# Antibody Fv variants against ribosome-binding factor A

The target is ribosome-binding factor A, a bacterial protein that helps the small ribosomal subunit mature. This sequence comes from the Terrabacteria group and may cover just one domain.

Target sequence: MSNIKTERISDALIEQISYIIANEVKNGNIKFVTITDVKVSSDLSYAKVYFTVLDESKINETTKALKEASGFIRHELRDRVDIRQIPELTFVYDESIKHAQKIEDIIDKLHEEGK

Starting Fv: VH: QVQLVQSGAEVKKPGASVKVSCKAFGYTFTIFYIHWVRQAPGQGLEWVGWIMPRIGLTNYAQKFQGRVTMTRDTSISTAYMELSRLRSDDTAVYYCARAMSPNSGLDIWGQGTMVTVSS VL: DIQMTQSPSSVSASVGDRVTIACRASESVDDDLNWYQQRPGKAPQLLIYAASKLHSGVPSRFSGSGSGTDFTLTINSLQPEDFATYYCQQSSYSGSTFGGGTKLEIK

Predicted structure:
């Protein structure tokens, strides 16, 4: 069972990373990114930041841009979240979203054919 | 098929509240922002606010601050907008619509919910 | 609040004409500007996002241009189905504003 404190920190990071990407980074390669989850270690030393994009052809470009922006994002978080240390951020494409979309496409096709 | 389906029309008295629902189909509900936009009869579009379903974060237009509450139930992929202390000038069609990010366009719209406020 | 001013408020044109609709922001919105078409009795539909990018399925006779404060929607070779009201919208994390709309009437 996850720590309630860790869940509160994860929600705060989702909120503030989403804000920073929308308002402060000003990078067209990450402008249309959705933060889907943040998993932070119990000692707050690192966090995996899960993201998705609508256009799968942009995954590699977006991941590279987020990695290049990670230091800036981490710096901006210092003034926006009240935690004892700001974790190191690793941005990871959320593969579960990709799989869910494939299943939805199959279901839609089956409904059209099964009528 | 990606779509947003809204609850039916409402008729309310001044001073009452209304709660409109917006159910998402055909996509992962928690990865898109849901916006609410209204349109009074014969008038233009007016932004009410957005909700981020993943964490329940909301942002409201200043005009509606204190009267609007946006919520969601992720288990049934449904967003809600509640408007309280209704006035006759709240009579409008209320739309929900989705966006991938706060800066992106509203690519899928619900069919709209007519809310009529009359004495 | 950012004010969005559309002009003209209405326009009449013939099939085949080129129509231009303007949208001006009270302060820079970079390219965070979207265009919508709304046919009578229907929900709005996205046409253009990021000032100039055509949304999927939208005919190529629609185009958007501009950045900062001045934006234009252009319809080349107007078709009968283009009878509608058109709205611009600035979009940001802190909020959104629509223009007042432009009603396009086909002669």
């Amino acid at each position: 069972m996850s720590n309630i404190k860790t869940e509160r920190i994860s929600d705060a990071l989702i909120e503030q990373i989403s804000y920073i990407i929308a308002n402060e980074v000003k990078n067209g390669n990450i402008k249309f990114v959705t933060i889907t989850d943040v998993k932070v270690s119990s000692d707050l030393s690192y966090a995996k930041v899960y993201f998705t994009v609508l256009d799968e052809s942009k995954i590699n470009e977006t991941t590279k841009a987020l990695k290049e922006a990670s230091g800036f994002i981490r710096h901006e978080l210092r003034d926006r979240v009240d935690i004892r240390q700001i974790p190191e951020l690793t941005f990871v494409y959320d593969e579960s979203i990709k799989h869910a979309q494939k299943i939805e496409d199959i279901i839609d096709k089956l409904h059209e054919e099964g009528k | 098929q990606v779509q947003l389906v809204q609850s039916g029309a409402e008729v309310k008295k001044p001073g009452a509240s209304v709660k409109v629902s917006c159910k998402a189909f055909g996509y992962t509900f928690t990865i898109f922002y849901i916006h609410w936009v209204r349109q009074a009869p014969g008038q233009g579009l007016e932004w009410v606010g957005w909700i981020m379903p993943r964490i329940g974060l909301t942002n409201y237009a200043q005009k509606f601050q204190g009267r609007v509450t946006m919520t969601r139930d992720t288990s049934i992929s449904t967003a809600y907008m509640e408007l309280s202390r209704l006035r006759s000038d709240d009579t409008a069609v209320y739309y929900c619509a989705r966006a991938m990010s706060p800066n992106s366009g509203l690519d899928i719209w619900g069919q709209g919910t007519m809310v009529t406020v009359s004495s | 609040d950012i004010q969005m001013t559309q002009s003209p408020s209405s326009v009449s044109a013939s099939v085949g004409d080129r129509v231009t609709i303007a949208c001006r922001a009270s302060e820079s919105v970079d390219d965070d500007l979207n265009w919508y078409q709304q046919r009578p009795g229907k929900a709005p539909q996205l046409l253009i996002y990021a000032a100039s990018k055509l949304h999927s399925g939208v005919p190529s006779r629609f185009s958007g241009s501009g950045s900062g404060t001045d934006f234009t929607l252009t319809i080349n070779s107007l078709q009968p189905e283009d009878f509608a009201t058109y709205y611009c919208q600035q979009s940001s994390y802190s909020g959104s504003t629509f223009g007042g709309g432009t009603k396009l009437e086909i002669k």

The site spans a helical face from D11 to N23, a loop carrying K31 and F32, strand residues from V33 to D37, the T52 to L54 segment, and a helical stretch from I97 to D108. Binder residues are marked HC (heavy chain) or LC (light chain), and unmarked residues belong to the target. Numbering is sequential along each chain and follows no antibody scheme.

All structures here are modeled, so each binding outcome is a prediction rather than a measurement. Each trial is built on and compared with the baseline, the best design up to that point.

## Trial 1: HC S101→Q / LC D32→W

With HC S101→Q in CDR-H3 and LC D32→W in CDR-L1, the Fv is predicted to bind more weakly. The glutamine keeps the serine's hydrogen bond to the K31 backbone and its packing on F32, and it also reaches V33. The tryptophan, however, merely rests against K31, where the aspartate forms a salt bridge. Losing that charge pair may outweigh the added contacts, though neither change is tested alone.

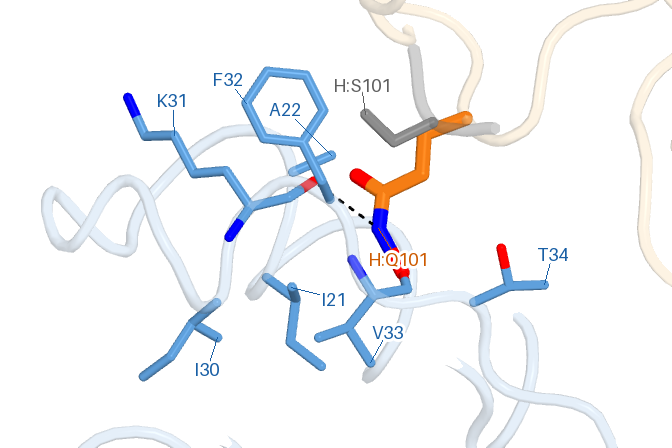
HC S101→Q near target K31, F32 and V33, with the old side chain gray, the new one orange and target residues blue. These views use one predicted model apiece and draw its polar contacts as dashes; the text goes by what most predictions agree on, which may be fewer bonds.

## Trial 2: HC L57→F

HC L57→F, in CDR-H2, is predicted to be damaging. Leucine and phenylalanine both lie against E15 on the target helix, so the larger side chain finds no new partner. A rigid ring may fit less comfortably beside this acidic residue, but the contacts show no clear cause.

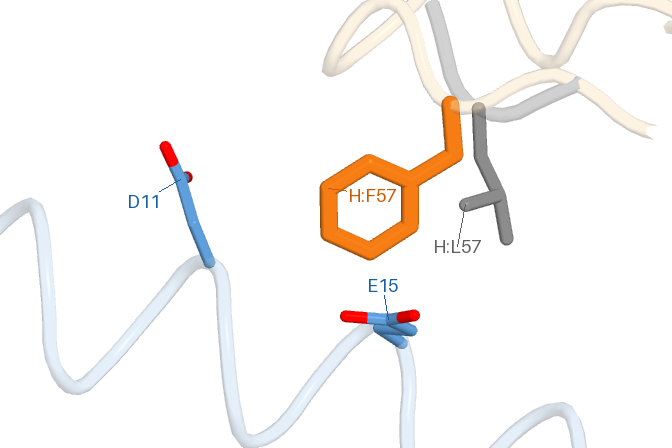
HC L57→F beside target D11 and E15.

## Trial 3: LC Y93→F

The CDR-L3 change LC Y93→F is predicted to be tolerated, with no real gain, and the baseline keeps its tyrosine. Either ring covers S18, Y19 and A22. Since the two residues differ only by a hydroxyl, the ring probably supplies the useful contact with this part of the helix.

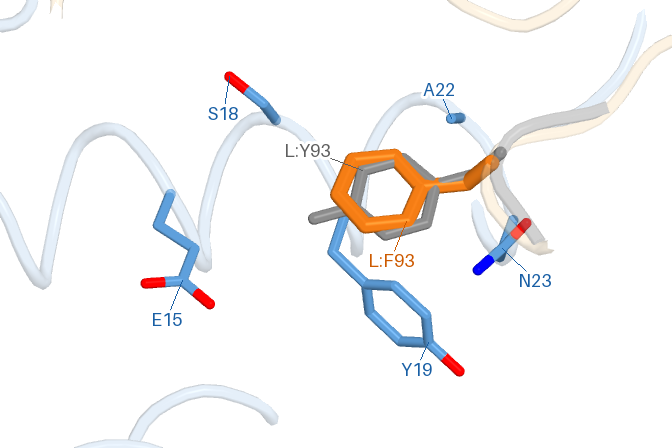
LC Y93→F with target S18, Y19 and A22.

## Trial 4: HC L57→K

Predicted binding is about the same after HC L57→K, so leucine stays. The lysine still packs against E15 and adds a salt bridge to it. An ion pair has to repay the cost of shedding water and ordering a flexible side chain, which may be why this one brings no net benefit.

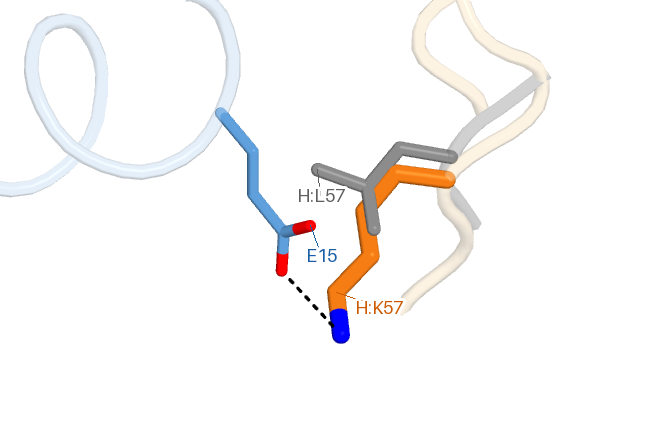
HC L57→K next to target E15.

## Trial 5: HC Y27→M / LC A50→S

Combining HC Y27→M in CDR-H1 with LC A50→S in CDR-L2 is predicted to be damaging. HC Y27 makes a backbone hydrogen bond to E104, whereas the methionine has no lasting contact with the target. LC A50 only grazes F32, and the serine is similarly marginal beside K31 and F32. The tyrosine may help hold its loop in position, but either change could be responsible.

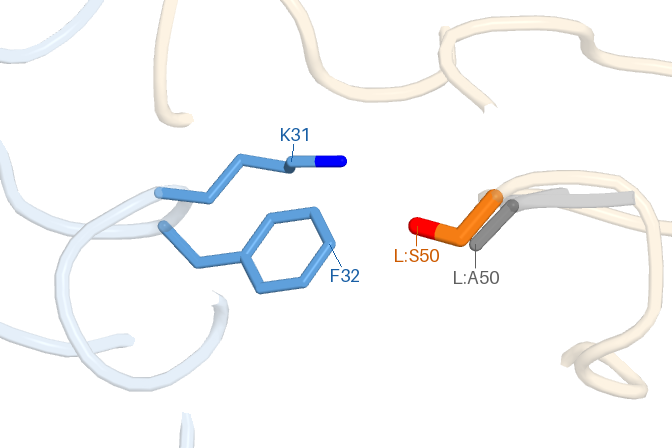
LC A50→S near target K31 and F32.

## Trial 6: HC I55→S / HC L57→H

The double CDR-H2 variant HC I55→S / HC L57→H is predicted to bind far more weakly. In the baseline, HC I55 sits against D11, I14 and E15, with HC L57 alongside on E15. The variant cannot be placed reliably on the target, so its contacts are unknown. Replacing both aliphatic side chains with polar ones plausibly removes the loop's hydrophobic grip on the helix.

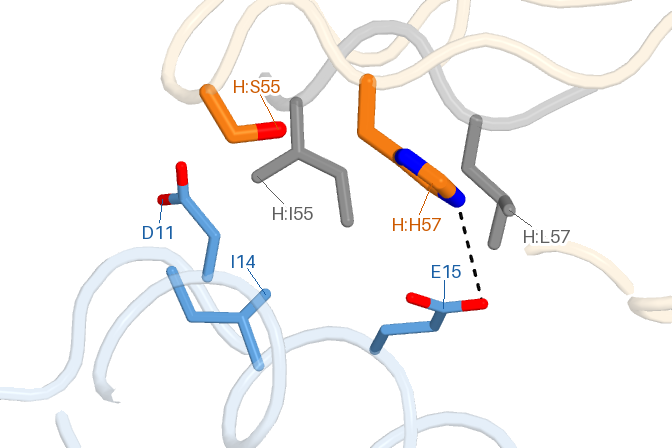
HC I55→S / HC L57→H with target D11, I14 and E15.

## Trial 7: HC I55→S

On its own, HC I55→S is predicted to be severely damaging. Again no dependable binding arrangement emerges, so this change would be enough to account for the previous result without the histidine. Isoleucine can cover I14 and the carbon portions of D11 and E15, and serine is probably too small and polar to do that job.

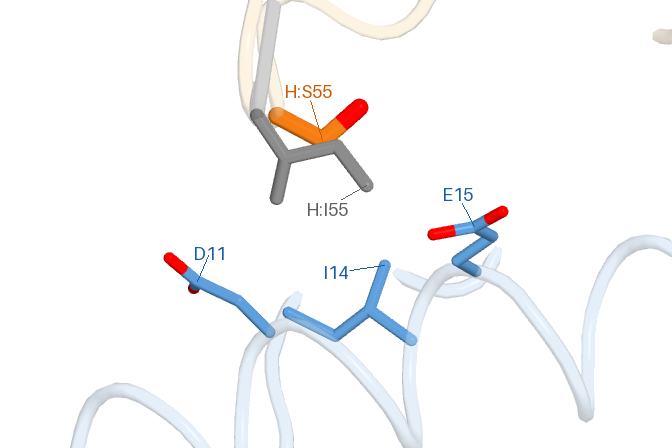
HC I55→S near target D11, I14 and E15, with the variant superimposed on the baseline pose.

## Trial 8: HC R54→Y / HC N103→F

Much weaker binding is predicted for HC R54→Y in CDR-H2 together with HC N103→F in CDR-H3. The baseline arginine hydrogen-bonds to the T36 backbone and pairs with D37, while the asparagine leans on K31. The variant's position on the target is too uncertain to read contacts from. Tyrosine lacks the arginine's positive charge, and either new ring might crowd the interface, but their effects cannot be separated.

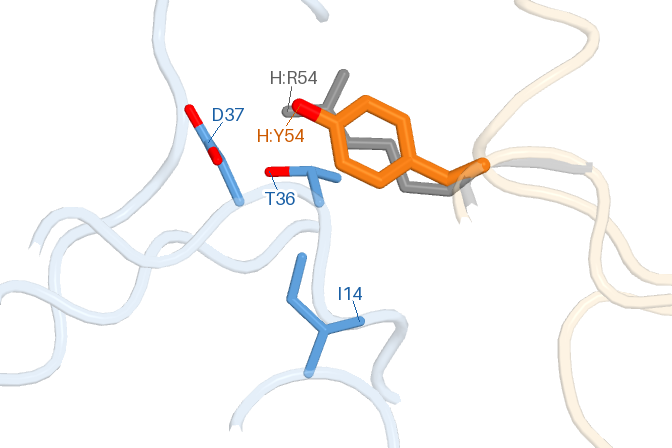
HC R54→Y near target I14, T36 and D37, with the variant overlaid on the baseline pose.

## Trial 9: HC M100→L

HC M100→L, in CDR-H3, is predicted to be advantageous and enters the baseline. Methionine packs against V53 and L54 and makes a backbone hydrogen bond to T34. Leucine retains V53 and L54 and packs against T34, although the hydrogen bond is absent from this model.

Contacts also appear elsewhere: HC T28 with I97, HC I31 with T36, and LC Y49 with L54. The branched, less flexible side chain may seat better on this largely nonpolar patch and let neighboring parts of the Fv settle closer.

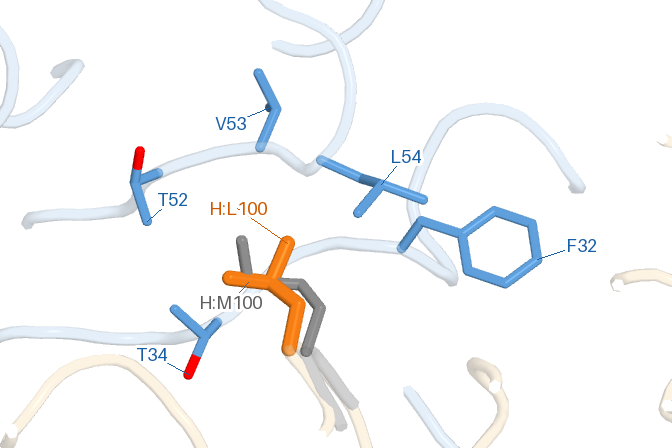
HC M100→L among target T34, V53 and L54.

## Trial 10: LC Y93→W

With LC Y93→W, the Fv is predicted to bind more tightly, and the change is carried forward. In the current baseline model the tyrosine contacts Y19 and A22, while tryptophan spans S18 as well. Taken with the neutral phenylalanine in trial 3, this suggests that the helix face rewards a broader aromatic surface and has little use for the hydroxyl.

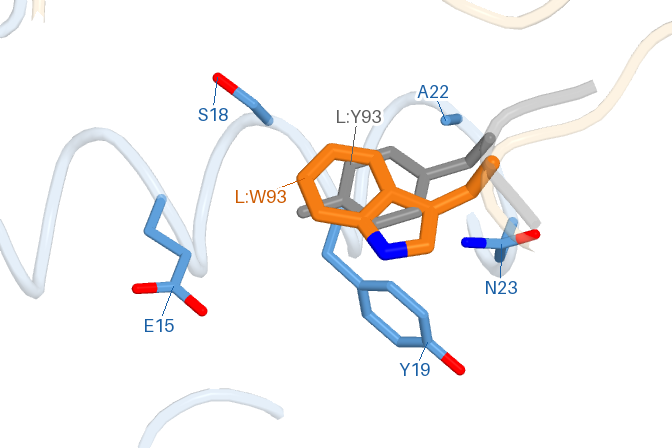
LC Y93→W against target S18, Y19 and A22.

## Trial 11: HC I31→L

The CDR-H1 change HC I31→L is predicted to be damaging. The backbone hydrogen bond to T34 and the contact with I97 both survive, but the side chain trades T52 for T36. Isoleucine and leucine are the same size and differ in where they branch, so shape seems to matter here beyond hydrophobicity.

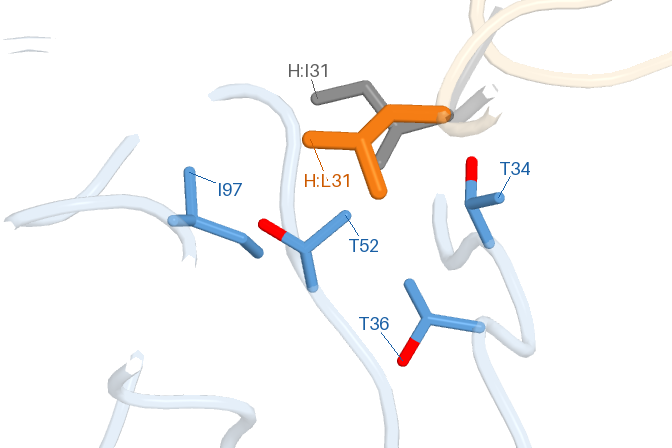
HC I31→L with target T34, T36, T52 and I97.

## Trial 12: HC D107→I

A variant carrying HC D107→I, at the base of CDR-H3, is predicted to bind more weakly. Both residues only brush L54. Elsewhere, HC M52 gains contact with I14 and HC L100 recovers the backbone hydrogen bond to T34, so the contacts do not explain the loss. Aspartate at this point in an antibody often supports the loop's conformation, and it may do so here.

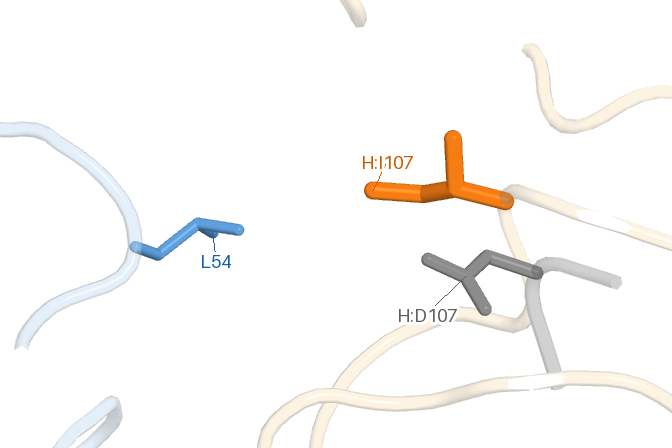
HC D107→I near target L54.

## Trial 13: HC I55→M

HC I55→M is predicted to be highly damaging. Methionine still reaches D11 and I14 but gives up the isoleucine's contact with E15. Since both a small polar residue and a flexible nonpolar one fare badly, this position appears to depend on the compact, branched shape of isoleucine against the helix.

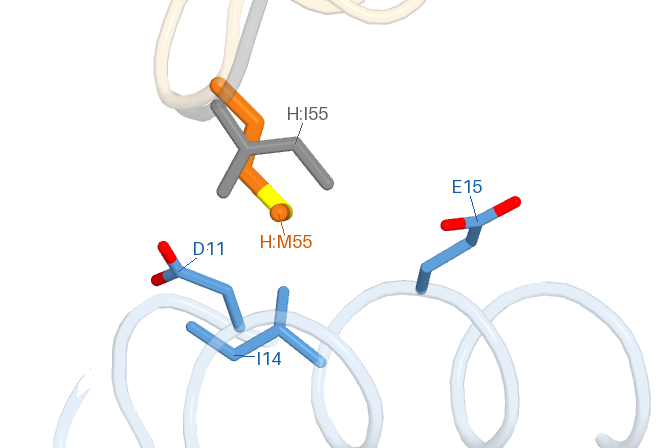
HC I55→M beside target D11, I14 and E15.

## Trial 14: HC N103→H

After HC N103→H, the Fv is predicted to bind more weakly. In the current baseline the asparagine just skims A22, K31 and F32. Histidine packs against A22 and K31 and hydrogen-bonds to the A22 backbone, so contacts alone would suggest the opposite outcome. One possibility is that accommodating and desolvating the polar ring costs more than these interactions return.

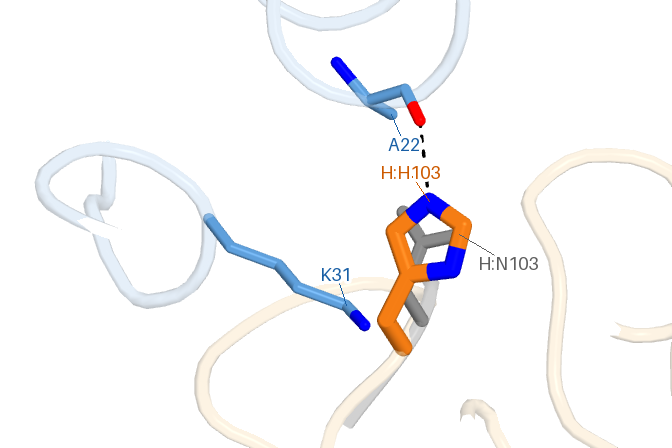
HC N103→H with target A22 and K31.

## Trial 15: HC G26→Y

HC G26→Y, in CDR-H1, is predicted to be tolerated but brings no advantage and is not kept. Glycine has a glancing contact with Q101, and tyrosine makes no consistent contact with the target. At this edge of the interface, an added ring apparently has nothing to cover.

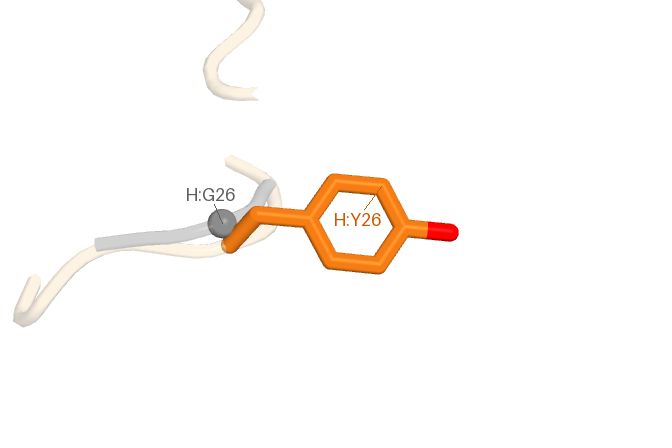
HC G26→Y with the old binder overlaid on the new pose and no target residue near enough to draw.

## Trial 16: HC T28→W / LC A50→I

Together, HC T28→W in CDR-H1 and LC A50→I in CDR-L2 are predicted to be damaging. The tryptophan turns the threonine's faint contact with I97 and A100 into fuller packing. LC A50 rests on F32 in this baseline, as does the isoleucine that replaces it. No lost contact accounts for the result, though extra bulk at either position could disturb the fit.

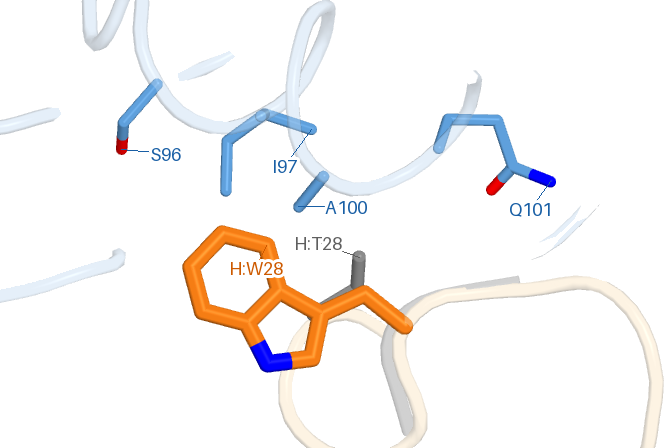
HC T28→W near target S96, I97, A100 and Q101.

## Trial 17: HC R54→K / HC L100→F

The pair HC R54→K / HC L100→F is predicted to be advantageous, and both changes join the baseline. Lysine preserves the hydrogen bond to the T36 backbone and gains packing on I14, while the arginine's salt bridge with D37 is lost. Phenylalanine extends the leucine's footprint, here T34 and L54, to take in F32, V33, T52 and V53.

The ring plausibly fills this nonpolar patch more completely, and the lysine's carbon chain may help cover I14. Because the changes arrive together, neither can be credited alone.

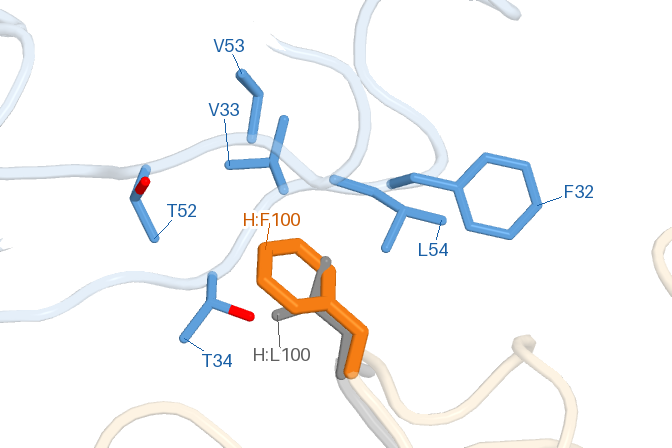
HC L100→F among target F32, V33, T34, T52, V53 and L54.

## The best design

The trial 17 variant ranks highest, differing from the start by HC R54→K / HC M100→F / LC Y93→W. It is predicted to bind far more tightly than the starting Fv, and its interface is modeled with confidence.

Final Fv: VH: QVQLVQSGAEVKKPGASVKVSCKAFGYTFTIFYIHWVRQAPGQGLEWVGWIMPKIGLTNYAQKFQGRVTMTRDTSISTAYMELSRLRSDDTAVYYCARAFSPNSGLDIWGQGTMVTVSS VL: DIQMTQSPSSVSASVGDRVTIACRASESVDDDLNWYQQRPGKAPQLLIYAASKLHSGVPSRFSGSGSGTDFTLTINSLQPEDFATYYCQQSSWSGSTFGGGTKLEIK

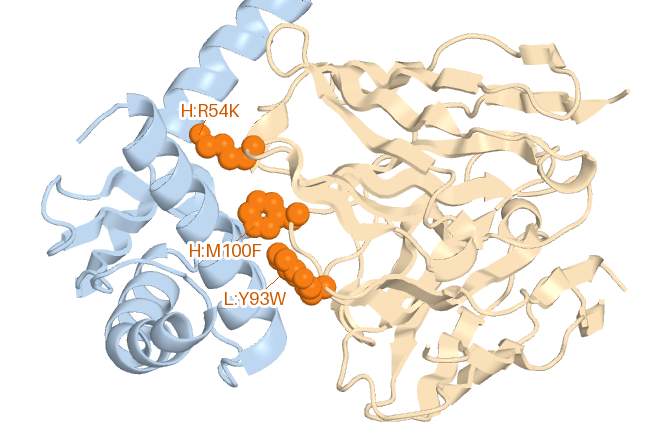
The whole final complex, with the target pale blue, the binder pale orange and side chains that differ from the start as orange spheres.

## What this target wants from a binder

The predictions favor well-fitted nonpolar side chains on the strands and the neighboring helix. HC 100 carries the contact with the patch around T34, V53 and L54, where leucine outranks methionine and the best design has phenylalanine. LC 93 favors a broad aromatic over S18, Y19 and A22, with tryptophan the best tried. Isoleucine is preferred at HC 31, near I97, and especially at HC 55, against D11, I14 and E15.

Around these positions, the favored design keeps LC D31 and LC D32 paired with K31 and surrounds F32 with HC S104, LC Y49 and LC A50. HC 54 holds a long, positively charged side chain that reaches the T36 backbone, although a salt bridge to D37 appears dispensable. Leucine and lysine serve about equally at HC 57.

The predictions argue against serine or methionine at HC 55, leucine at HC 31, phenylalanine at HC 57, histidine at HC 103 and isoleucine at HC 107. Extra bulk at the CDR-H1 edge shows no benefit in the variants tried. Overall, they favor fuller coverage of the target surfaces the Fv already rests on, while an added hydrogen bond or salt bridge is no assurance of tighter predicted binding.